# An antibody Fv against a Methylobacterium ArsR family regulator

The target, an ArsR family transcriptional regulator from an unclassified Methylobacterium (possibly one domain of it): MHKLAPSSLSRLRTLAATGPRFYQISVYMRRLETLGLVVGTGRARPAEDSAEYEITASGRQELIERYGAS

The starting binder, an antibody Fv: VH: EVQLQQSGPGLVKPSQTLSLTCAISGDSVSSSSSRWNWIRQSPSRGLEWLGRTGYSSKWRNDYAVSVKSRITINPDTSKNQFSLQLNSVTPEDTAVYYCARLGFIDRGDIVYIRLDVWGQGTMVTVSS VL: QAVVTQPASVSGSPGQSITISCTGTSSYNIGDQAISWYQQHPGKAPKLIIYENSKRPSGISYRFSGSKSGNTASLTISGLQAEDEANYYCSSVGLFVSFGGGTKVTVL

Backbone model:
Amino acid sequence: MHKLAPSSLSRLRTLAATGPRFYQISVYMRRLETLGLVVGTGRARPAEDSAEYEITASGRQELIERYGAS
Amino acid sequence: EVQLQQSGPGLVKPSQTLSLTCAISGDSVSSSSSRWNWIRQSPSRGLEWLGRTGYSSKWRNDYAVSVKSRITINPDTSKNQFSLQLNSVTPEDTAVYYCARLGFIDRGDIVYIRLDVWGQGTMVTVSS
Amino acid sequence: QAVVTQPASVSGSPGQSITISCTGTSSYNIGDQAISWYQQHPGKAPKLIIYENSKRPSGISYRFSGSKSGNTASLTISGLQAEDEANYYCSSVGLFVSFGGGTKVTVL
Repeated sequence: MHKLAPSSLSRLRTLAATGPRFYQISVYMRRLETLGLVVGTGRARPAEDSAEYEITASGRQELIERYGAS
Repeated sequence: EVQLQQSGPGLVKPSQTLSLTCAISGDSVSSSSSRWNWIRQSPSRGLEWLGRTGYSSKWRNDYAVSVKSRITINPDTSKNQFSLQLNSVTPEDTAVYYCARLGFIDRGDIVYIRLDVWGQGTMVTVSS
Repeated sequence: QAVVTQPASVSGSPGQSITISCTGTSSYNIGDQAISWYQQHPGKAPKLIIYENSKRPSGISYRFSGSKSGNTASLTISGLQAEDEANYYCSSVGLFVSFGGGTKVTVL
């Protein structure tokens, strides 16, 4: 289980529930991407400094380890 | 504005398949801003989420671990509805079944998500 | 097993305020989660009354307010009325959806 800031964890939880979304590129999203918990889909909005991300299998497993199969 | 109307039989025999349908008005089953859930409620287990379906570039389903081996949720875009199939039912599957919308409020860097619209409920009894 | 704990019942007199708690465990921390609250009258579907810890959907009375501090979320009903007699559930949404066990509110 990784050490994650609340803002990173919130974005991960949201992506698990919603599916792929555009987020502004940020330290929170870079952290998740570096850990392999999310991945860029290849779509970007450069004018808004944002990219589309989706949760990975590792990201889903991270949430299962934190919150279990309730 | 958005409304969910449930239909399906209220009595199912053990070992058979429970099938329910939820019709959507005021929104689309393929909306990228909504996900479509089934939840059930019984005295012994309370409110229990079963799973969801939704579309964002492709269809994705997520199921609760407790029912994952027996459940299927199918969208039907032509009828603007989604269904629940739960195989091999036992009396422990007796419950009131609800469909519900997980709606998104997009604020850019933050998205609020919540189960904001519910169907009327269908009491399903599993008994011989 | 419920991953959050609610009291089984809370009661109050008309016009008073009551508060319902929703507490995570040491292994299920809700401090980093967005909590929703649902009201359910007998025989009816649950109705969303609070989302994102403290936000009210359109059409929900200002008498309902929500907050979260540490590992506990709270729903407060002020100006208690007979129609507030119902069951109340807290919930969180992520990869899975979890619900508390519910609290029956009785208006005396």

HC and LC mark the binder's heavy and light chains, each numbered sequentially rather than by an antibody scheme. Nothing here has been made or tested; all structures and binding effects are predictions.

## The site

The Fv covers two target helices, one carrying Arg11, Arg13 and Ala16 to Thr18, the other Arg60, Ile64 and Tyr67. It also reaches Pro20 in a loop and Arg21 on a strand, so the site mixes positive charge with nonpolar patches. Each variant is built on the baseline, the best design up to that point, and compared with it.

## CDR-H3 and its light-chain neighbors

Consider HC Ile113Leu + LC Ala34Pro. The isoleucine only brushes target Ala17 and Thr18, and the alanine has no lasting contact. Predicted affinity rises, and both swaps join the baseline.

HC Leu113 settles against target Thr18, LC Pro34 grazes Arg13, and LC Asp32 gains contacts with Arg13 and Tyr67. Leucine may fit better, or proline may steady CDR-L1; their effects cannot be separated.

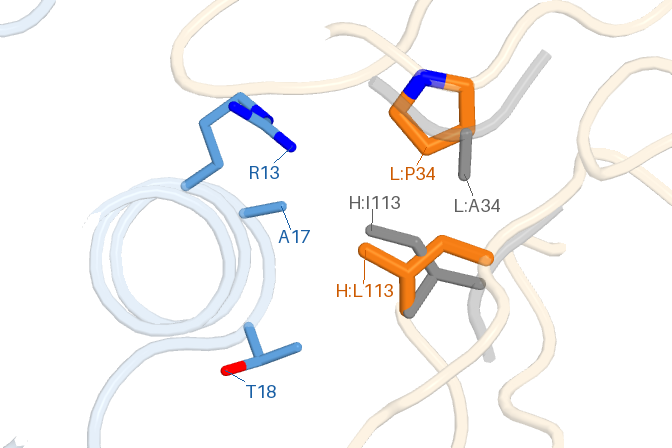
HC Ile113Leu + LC Ala34Pro near target Arg13, Ala17 and Thr18, with old side chains gray, new ones orange and target residues blue. Dashes in these pictures mark polar contacts in a single prediction; the description keeps to bonds found in a majority of the models.

Next comes HC Asp106Gln + LC Ser98Gln. The aspartate forms a salt bridge with target Arg21, while the serine makes no consistent contact. The pair tightens the modelled hold, and both are kept.

HC Gln106 hydrogen-bonds to target Arg21, LC Gln98 reaches the backbone of Ser70, and HC Asp109 picks up Tyr23 and Gln24. Longer polar side chains may help, though either swap could be responsible.

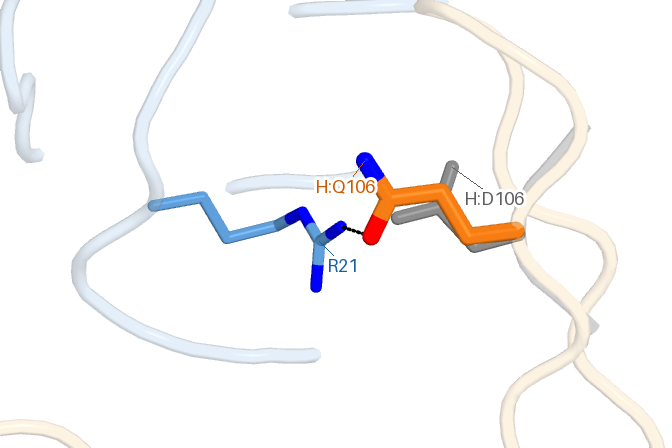
HC Asp106Gln beside target Arg21.

HC Gln106Asp reverses just one of those swaps, replacing the amide bonded to target Arg21. The predicted outcome is a loss.

The salt bridge returns, but HC Arg52 loses its hold on target Ala16 and Ala17. In this background glutamine is preferable, perhaps because the charge pair comes at a cost elsewhere.

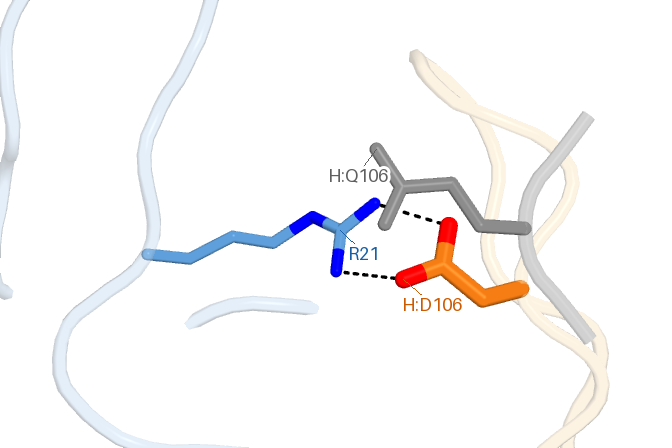
HC Gln106Asp beside target Arg21.

HC Phe104Leu + LC Gln98Ser changes a ring resting on target Thr18 and the glutamine bonded to Ser70. This variant roughly matches the baseline in computed binding and is not adopted.

HC Leu104 still covers target Thr18, while LC Ser98 loses touch with the target. Neither the ring nor the glutamine seems essential, although opposing effects could cancel.

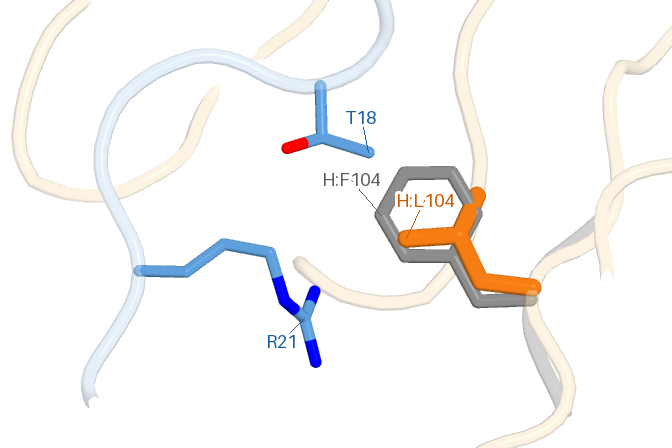
HC Phe104Leu near target Thr18 and Arg21.

## Polar contacts in CDR-L1, CDR-H2 and CDR-H3

In LC Asp32Arg + LC Gln33Glu, the original aspartate touches target Leu9 and hydrogen-bonds to Arg13 and Tyr67, while the glutamine lies against those last two. The pair is predicted to disfavor complex formation.

LC Glu33 gains a salt bridge with target Arg13, but LC Arg32 touches only Pro6, and neither holds Tyr67. One charge pair apparently cannot replace the lost network.

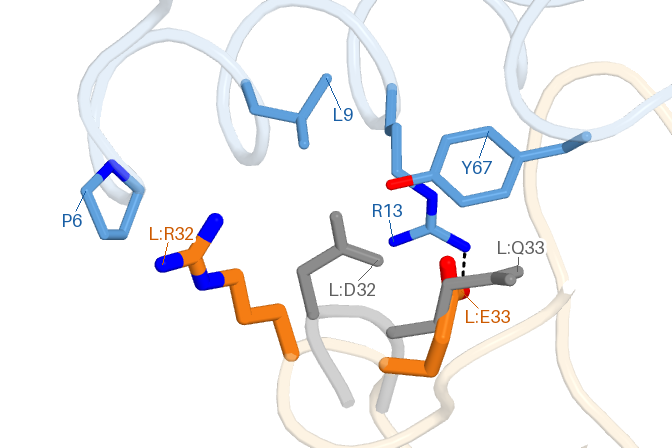
LC Asp32Arg + LC Gln33Glu among target Pro6, Leu9, Arg13 and Tyr67.

Take HC Ser56Asp, where the serine hydrogen-bonds to the backbone of target Pro20. Predicted affinity falls sharply.

Aspartate merely skims that proline, and HC Lys58 loses its salt bridge with target Glu54. A likely reason is that serine can donate a hydrogen bond to a backbone carbonyl, whereas a carboxylate cannot.

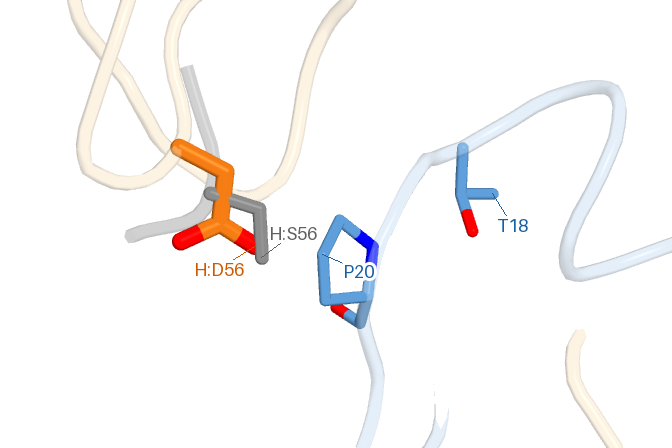
HC Ser56Asp near target Thr18 and Pro20.

HC Gln106Asn shortens the side chain bonded to target Arg21. It leaves the modelled hold about as it was, and glutamine stays.

Asparagine keeps the hydrogen bond, suggesting that an amide of either length can reach.

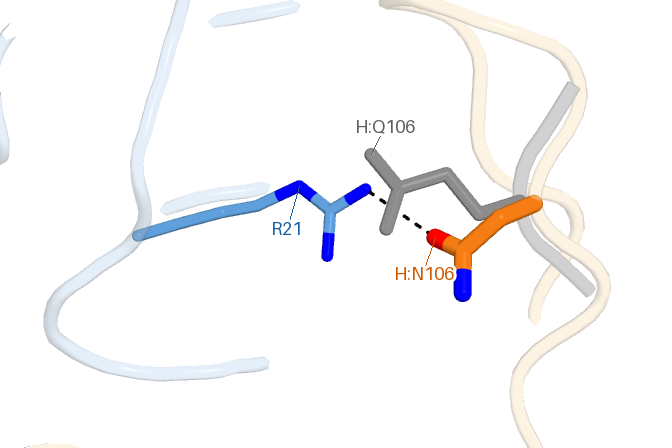
HC Gln106Asn beside target Arg21.

## Where CDR-L3 and CDR-H2 meet the helices

LC Gly94Arg adds a long cation where glycine sits lightly against target Arg13, Ala16 and Ala17. The predicted result is a heavy loss.

No reliable pose emerges for the arginine, so its contacts cannot be read. Crowding and repulsion from target Arg13 are plausible causes.

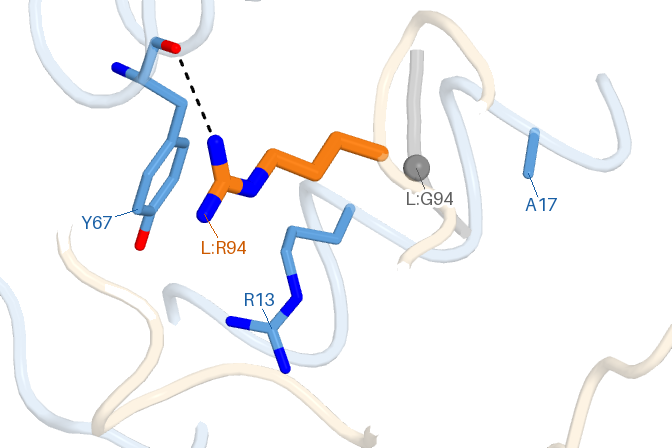
LC Gly94Arg near target Arg13, Ala17 and Tyr67.

HC Arg52Val + LC Gly94Thr changes the same glycine along with an arginine that hydrogen-bonds to the backbone of target Ala16 and Ala17. This binder greatly underperforms the baseline in predicted binding.

LC Thr94 meets target Arg13 and Tyr67, but HC Val52 makes no stable contact, and HC Ser56 and Lys58 lose their polar links. Losing the backbone bonds could explain it, though the threonine may share the blame.

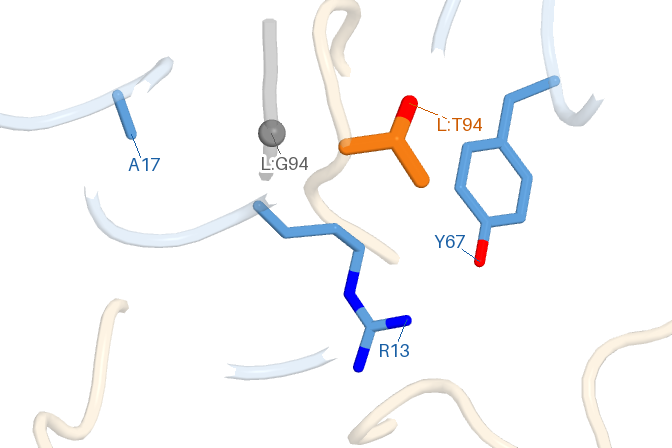
LC Gly94Thr near target Arg13, Ala17 and Tyr67.

HC Arg60Thr replaces a binder arginine that sits close to the target's own Arg60. The swap is predicted to favor complex formation and enters the baseline.

Threonine makes only glancing contact with target Gly19, Pro20 and Arg60. Around it, HC Asp62 gains a salt bridge with target Arg60, and HC Ser57 bonds to Glu52. The benefit probably comes from removing repulsion and letting neighbors pair up.

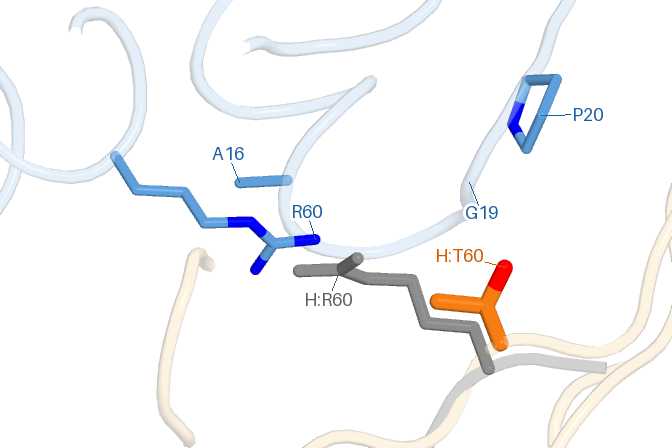
HC Arg60Thr among target Ala16, Gly19, Pro20 and Arg60.

## The edges at Arg21 and Arg66

Consider HC Gln106Asp on this new baseline, again replacing the amide bonded to target Arg21. Predicted affinity is essentially unchanged, so glutamine remains.

The salt bridge forms, and this time HC Arg52 keeps its contacts. Aspartate's earlier penalty seems to depend on context, but in neither setting does the charge bring an advantage.

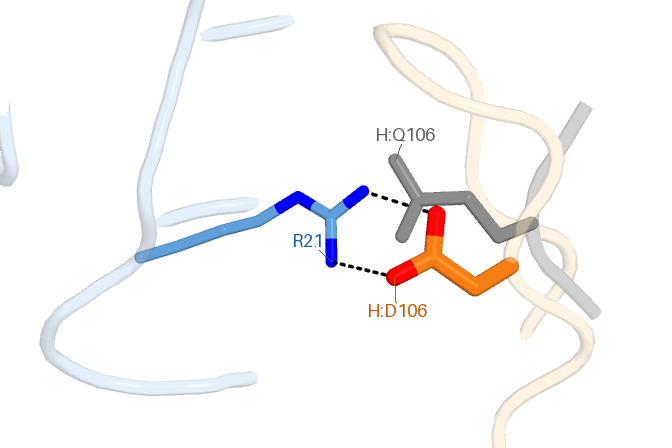
HC Gln106Asp beside target Arg21.

LC Ser27Arg alters a residue in only faint contact with target Arg66. It strengthens the modelled hold and is carried forward.

The arginine is just as peripheral, so its own contacts do not explain the gain. LC Tyr28 now lies against target Arg66 and Gly68, and LC Phe96 against Ile64, hinting at an indirect shift in the loops.

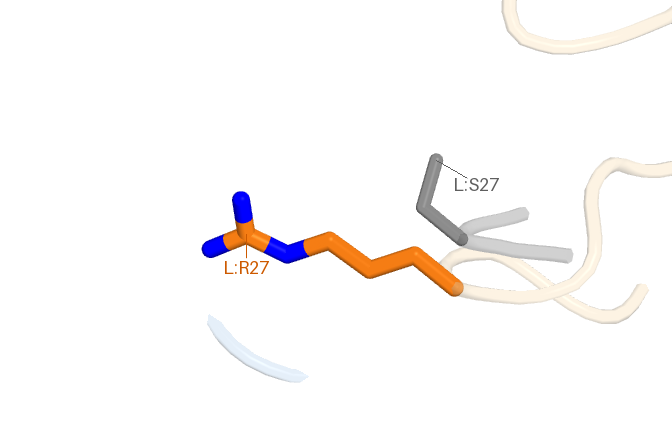
LC Ser27Arg, with no target residue close enough to be drawn.

## The surface around Ala17 and Thr18

HC Leu113Phe enlarges the side chain nestled against target Thr18. The computed outcome is a large loss.

The ring contacts target Thr14 and Ala17 instead, while light-chain contacts with Leu9, Arg66 and Tyr67 disappear. Its bulk may disturb the seating of the whole Fv.

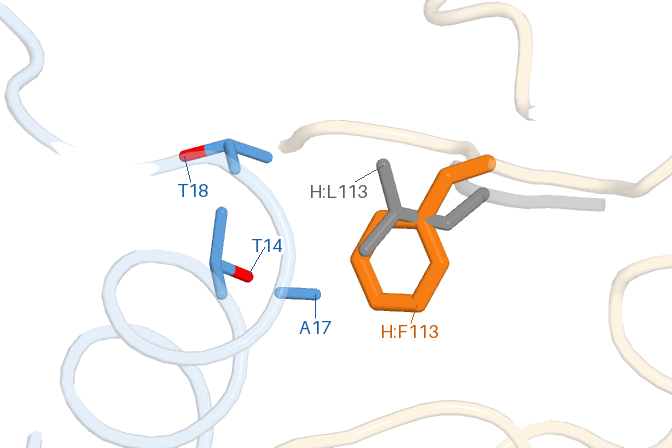
HC Leu113Phe near target Thr14, Ala17 and Thr18.

HC Arg52Tyr replaces the arginine bonded to the backbone of target Ala16 and Ala17. This variant falls far short of the baseline in predicted binding.

Tyrosine leans on target Ala17 and Thr18 and bonds to the Gly19 backbone, but like valine it lacks the original bonds. Arginine probably suits the exposed carbonyls near this helix's end, offering both hydrogen-bond donors and positive charge.

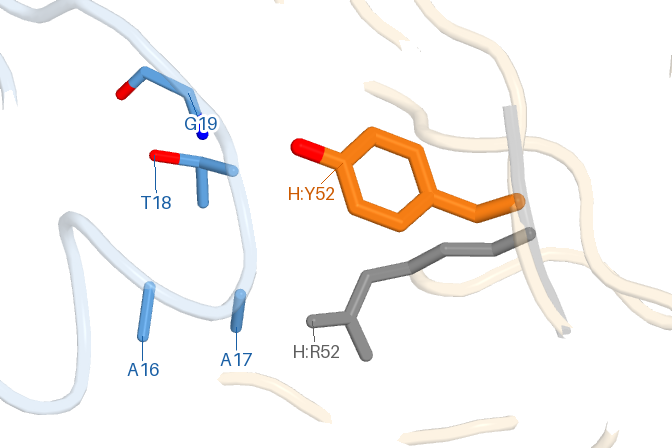
HC Arg52Tyr among target Ala16, Ala17, Thr18 and Gly19.

## CDR-L3 between the helices

HC Gln106Glu + LC Leu95Glu puts acids in place of the amide at target Arg21 and a leucine touching Ala16, Arg60 and Ile64. The pair is expected to leave complex formation largely unaffected and is not kept.

Salt bridges form with both target arginines, but LC Glu95 gives up Ala16 and Ile64. Charge pairing may merely offset lost packing and the cost of shedding water.

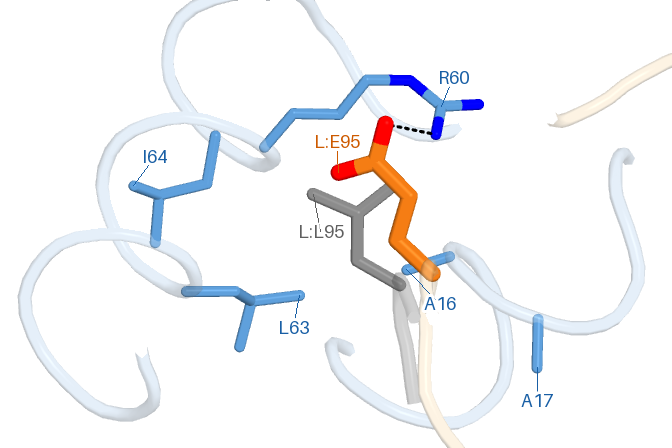
LC Leu95Glu among target Ala16, Ala17, Arg60, Leu63 and Ile64.

Now take LC Leu95Phe, changing only that leucine between target Ala16, Arg60 and Ile64. Predicted affinity drops steeply.

Phenylalanine touches the same residues, yet HC Val111 loses target Arg21 and HC Leu113 loses Thr18. The space may accept a flexible side chain but not a rigid ring.

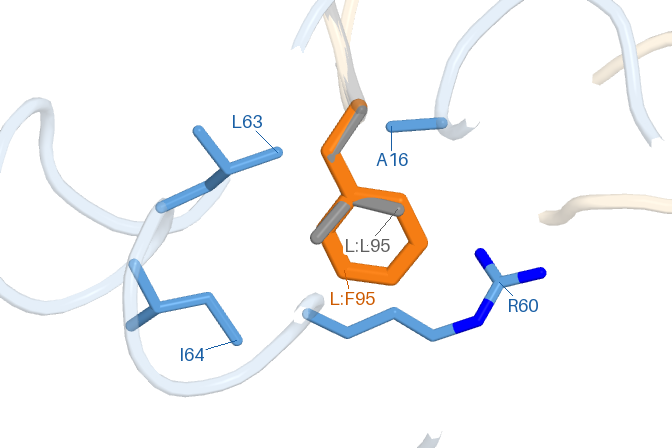
LC Leu95Phe among target Ala16, Arg60, Leu63 and Ile64.

LC Gly94Val puts a branched side chain on the glycine that skirts target Arg13, Ala16 and Ala17. It loosens the modelled hold.

Valine meets target Arg13 and Tyr67, but HC Arg52 loses its bond to Ala16 and HC Leu113 leaves Thr18. Every variant with a side chain here fares worse, suggesting that the loop needs glycine's small size or backbone freedom.

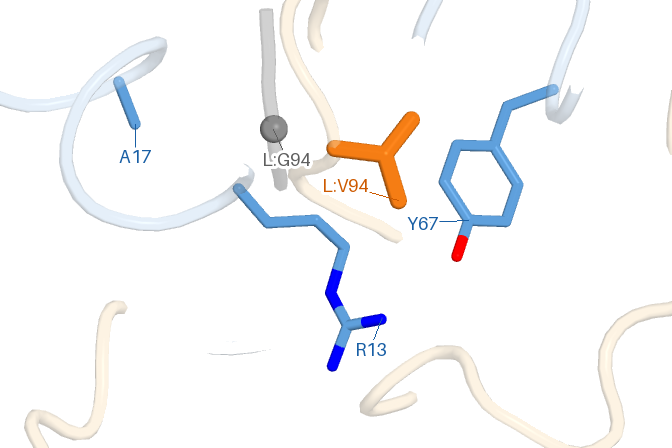
LC Gly94Val near target Arg13, Ala17 and Tyr67.

## The whole interface

The best design carries HC Arg60Thr + Asp106Gln + Ile113Leu and LC Ser27Arg + Ala34Pro + Ser98Gln. It is predicted to bind far better than the start, with a confidently modelled interface.

Its sequence: VH: EVQLQQSGPGLVKPSQTLSLTCAISGDSVSSSSSRWNWIRQSPSRGLEWLGRTGYSSKWTNDYAVSVKSRITINPDTSKNQFSLQLNSVTPEDTAVYYCARLGFIQRGDIVYLRLDVWGQGTMVTVSS VL: QAVVTQPASVSGSPGQSITISCTGTSRYNIGDQPISWYQQHPGKAPKLIIYENSKRPSGISYRFSGSKSGNTASLTISGLQAEDEANYYCSSVGLFVQFGGGTKVTVL

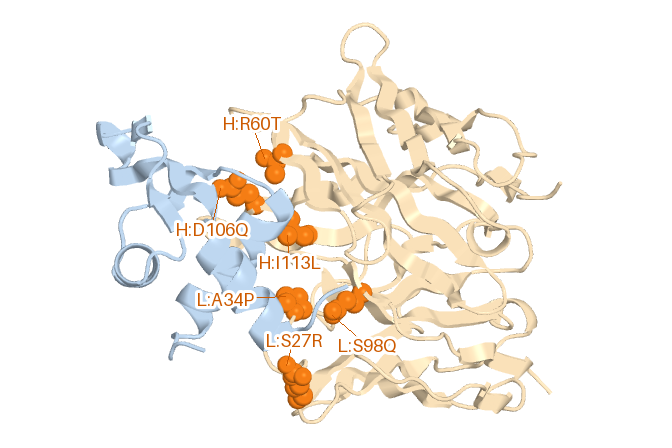
The final complex, with the target pale blue, the binder pale orange and side chains that differ from the start as orange spheres.

## What this target wants

The predictions favor hydrogen-bond donors for the target backbone: HC Arg52 at Ala16 and Ala17, and HC Ser56 at Pro20. They favor medium-sized aliphatic side chains at HC 113, against target Thr18, and LC 95, against Ala16 and Ile64, with glycine at LC 94. LC Tyr28, Asp32 and Gln33 together cover target Arg13 and Tyr67.

Charge needs careful placement. The best model pairs HC Asp62 with target Arg60, HC Asp109 with Arg11 and HC Lys58 with Glu54, and prefers neutral threonine to arginine at HC 60. An amide at HC 106 suffices for target Arg21, and LC Arg27 is favored at the rim for unclear reasons.

The predictions argue against phenylalanine at HC 113 or LC 95, added bulk at LC 94, aspartate at HC 56 and replacing HC Arg52. Despite this target's many arginines, no variant that adds a salt bridge at a swapped position improves predicted binding.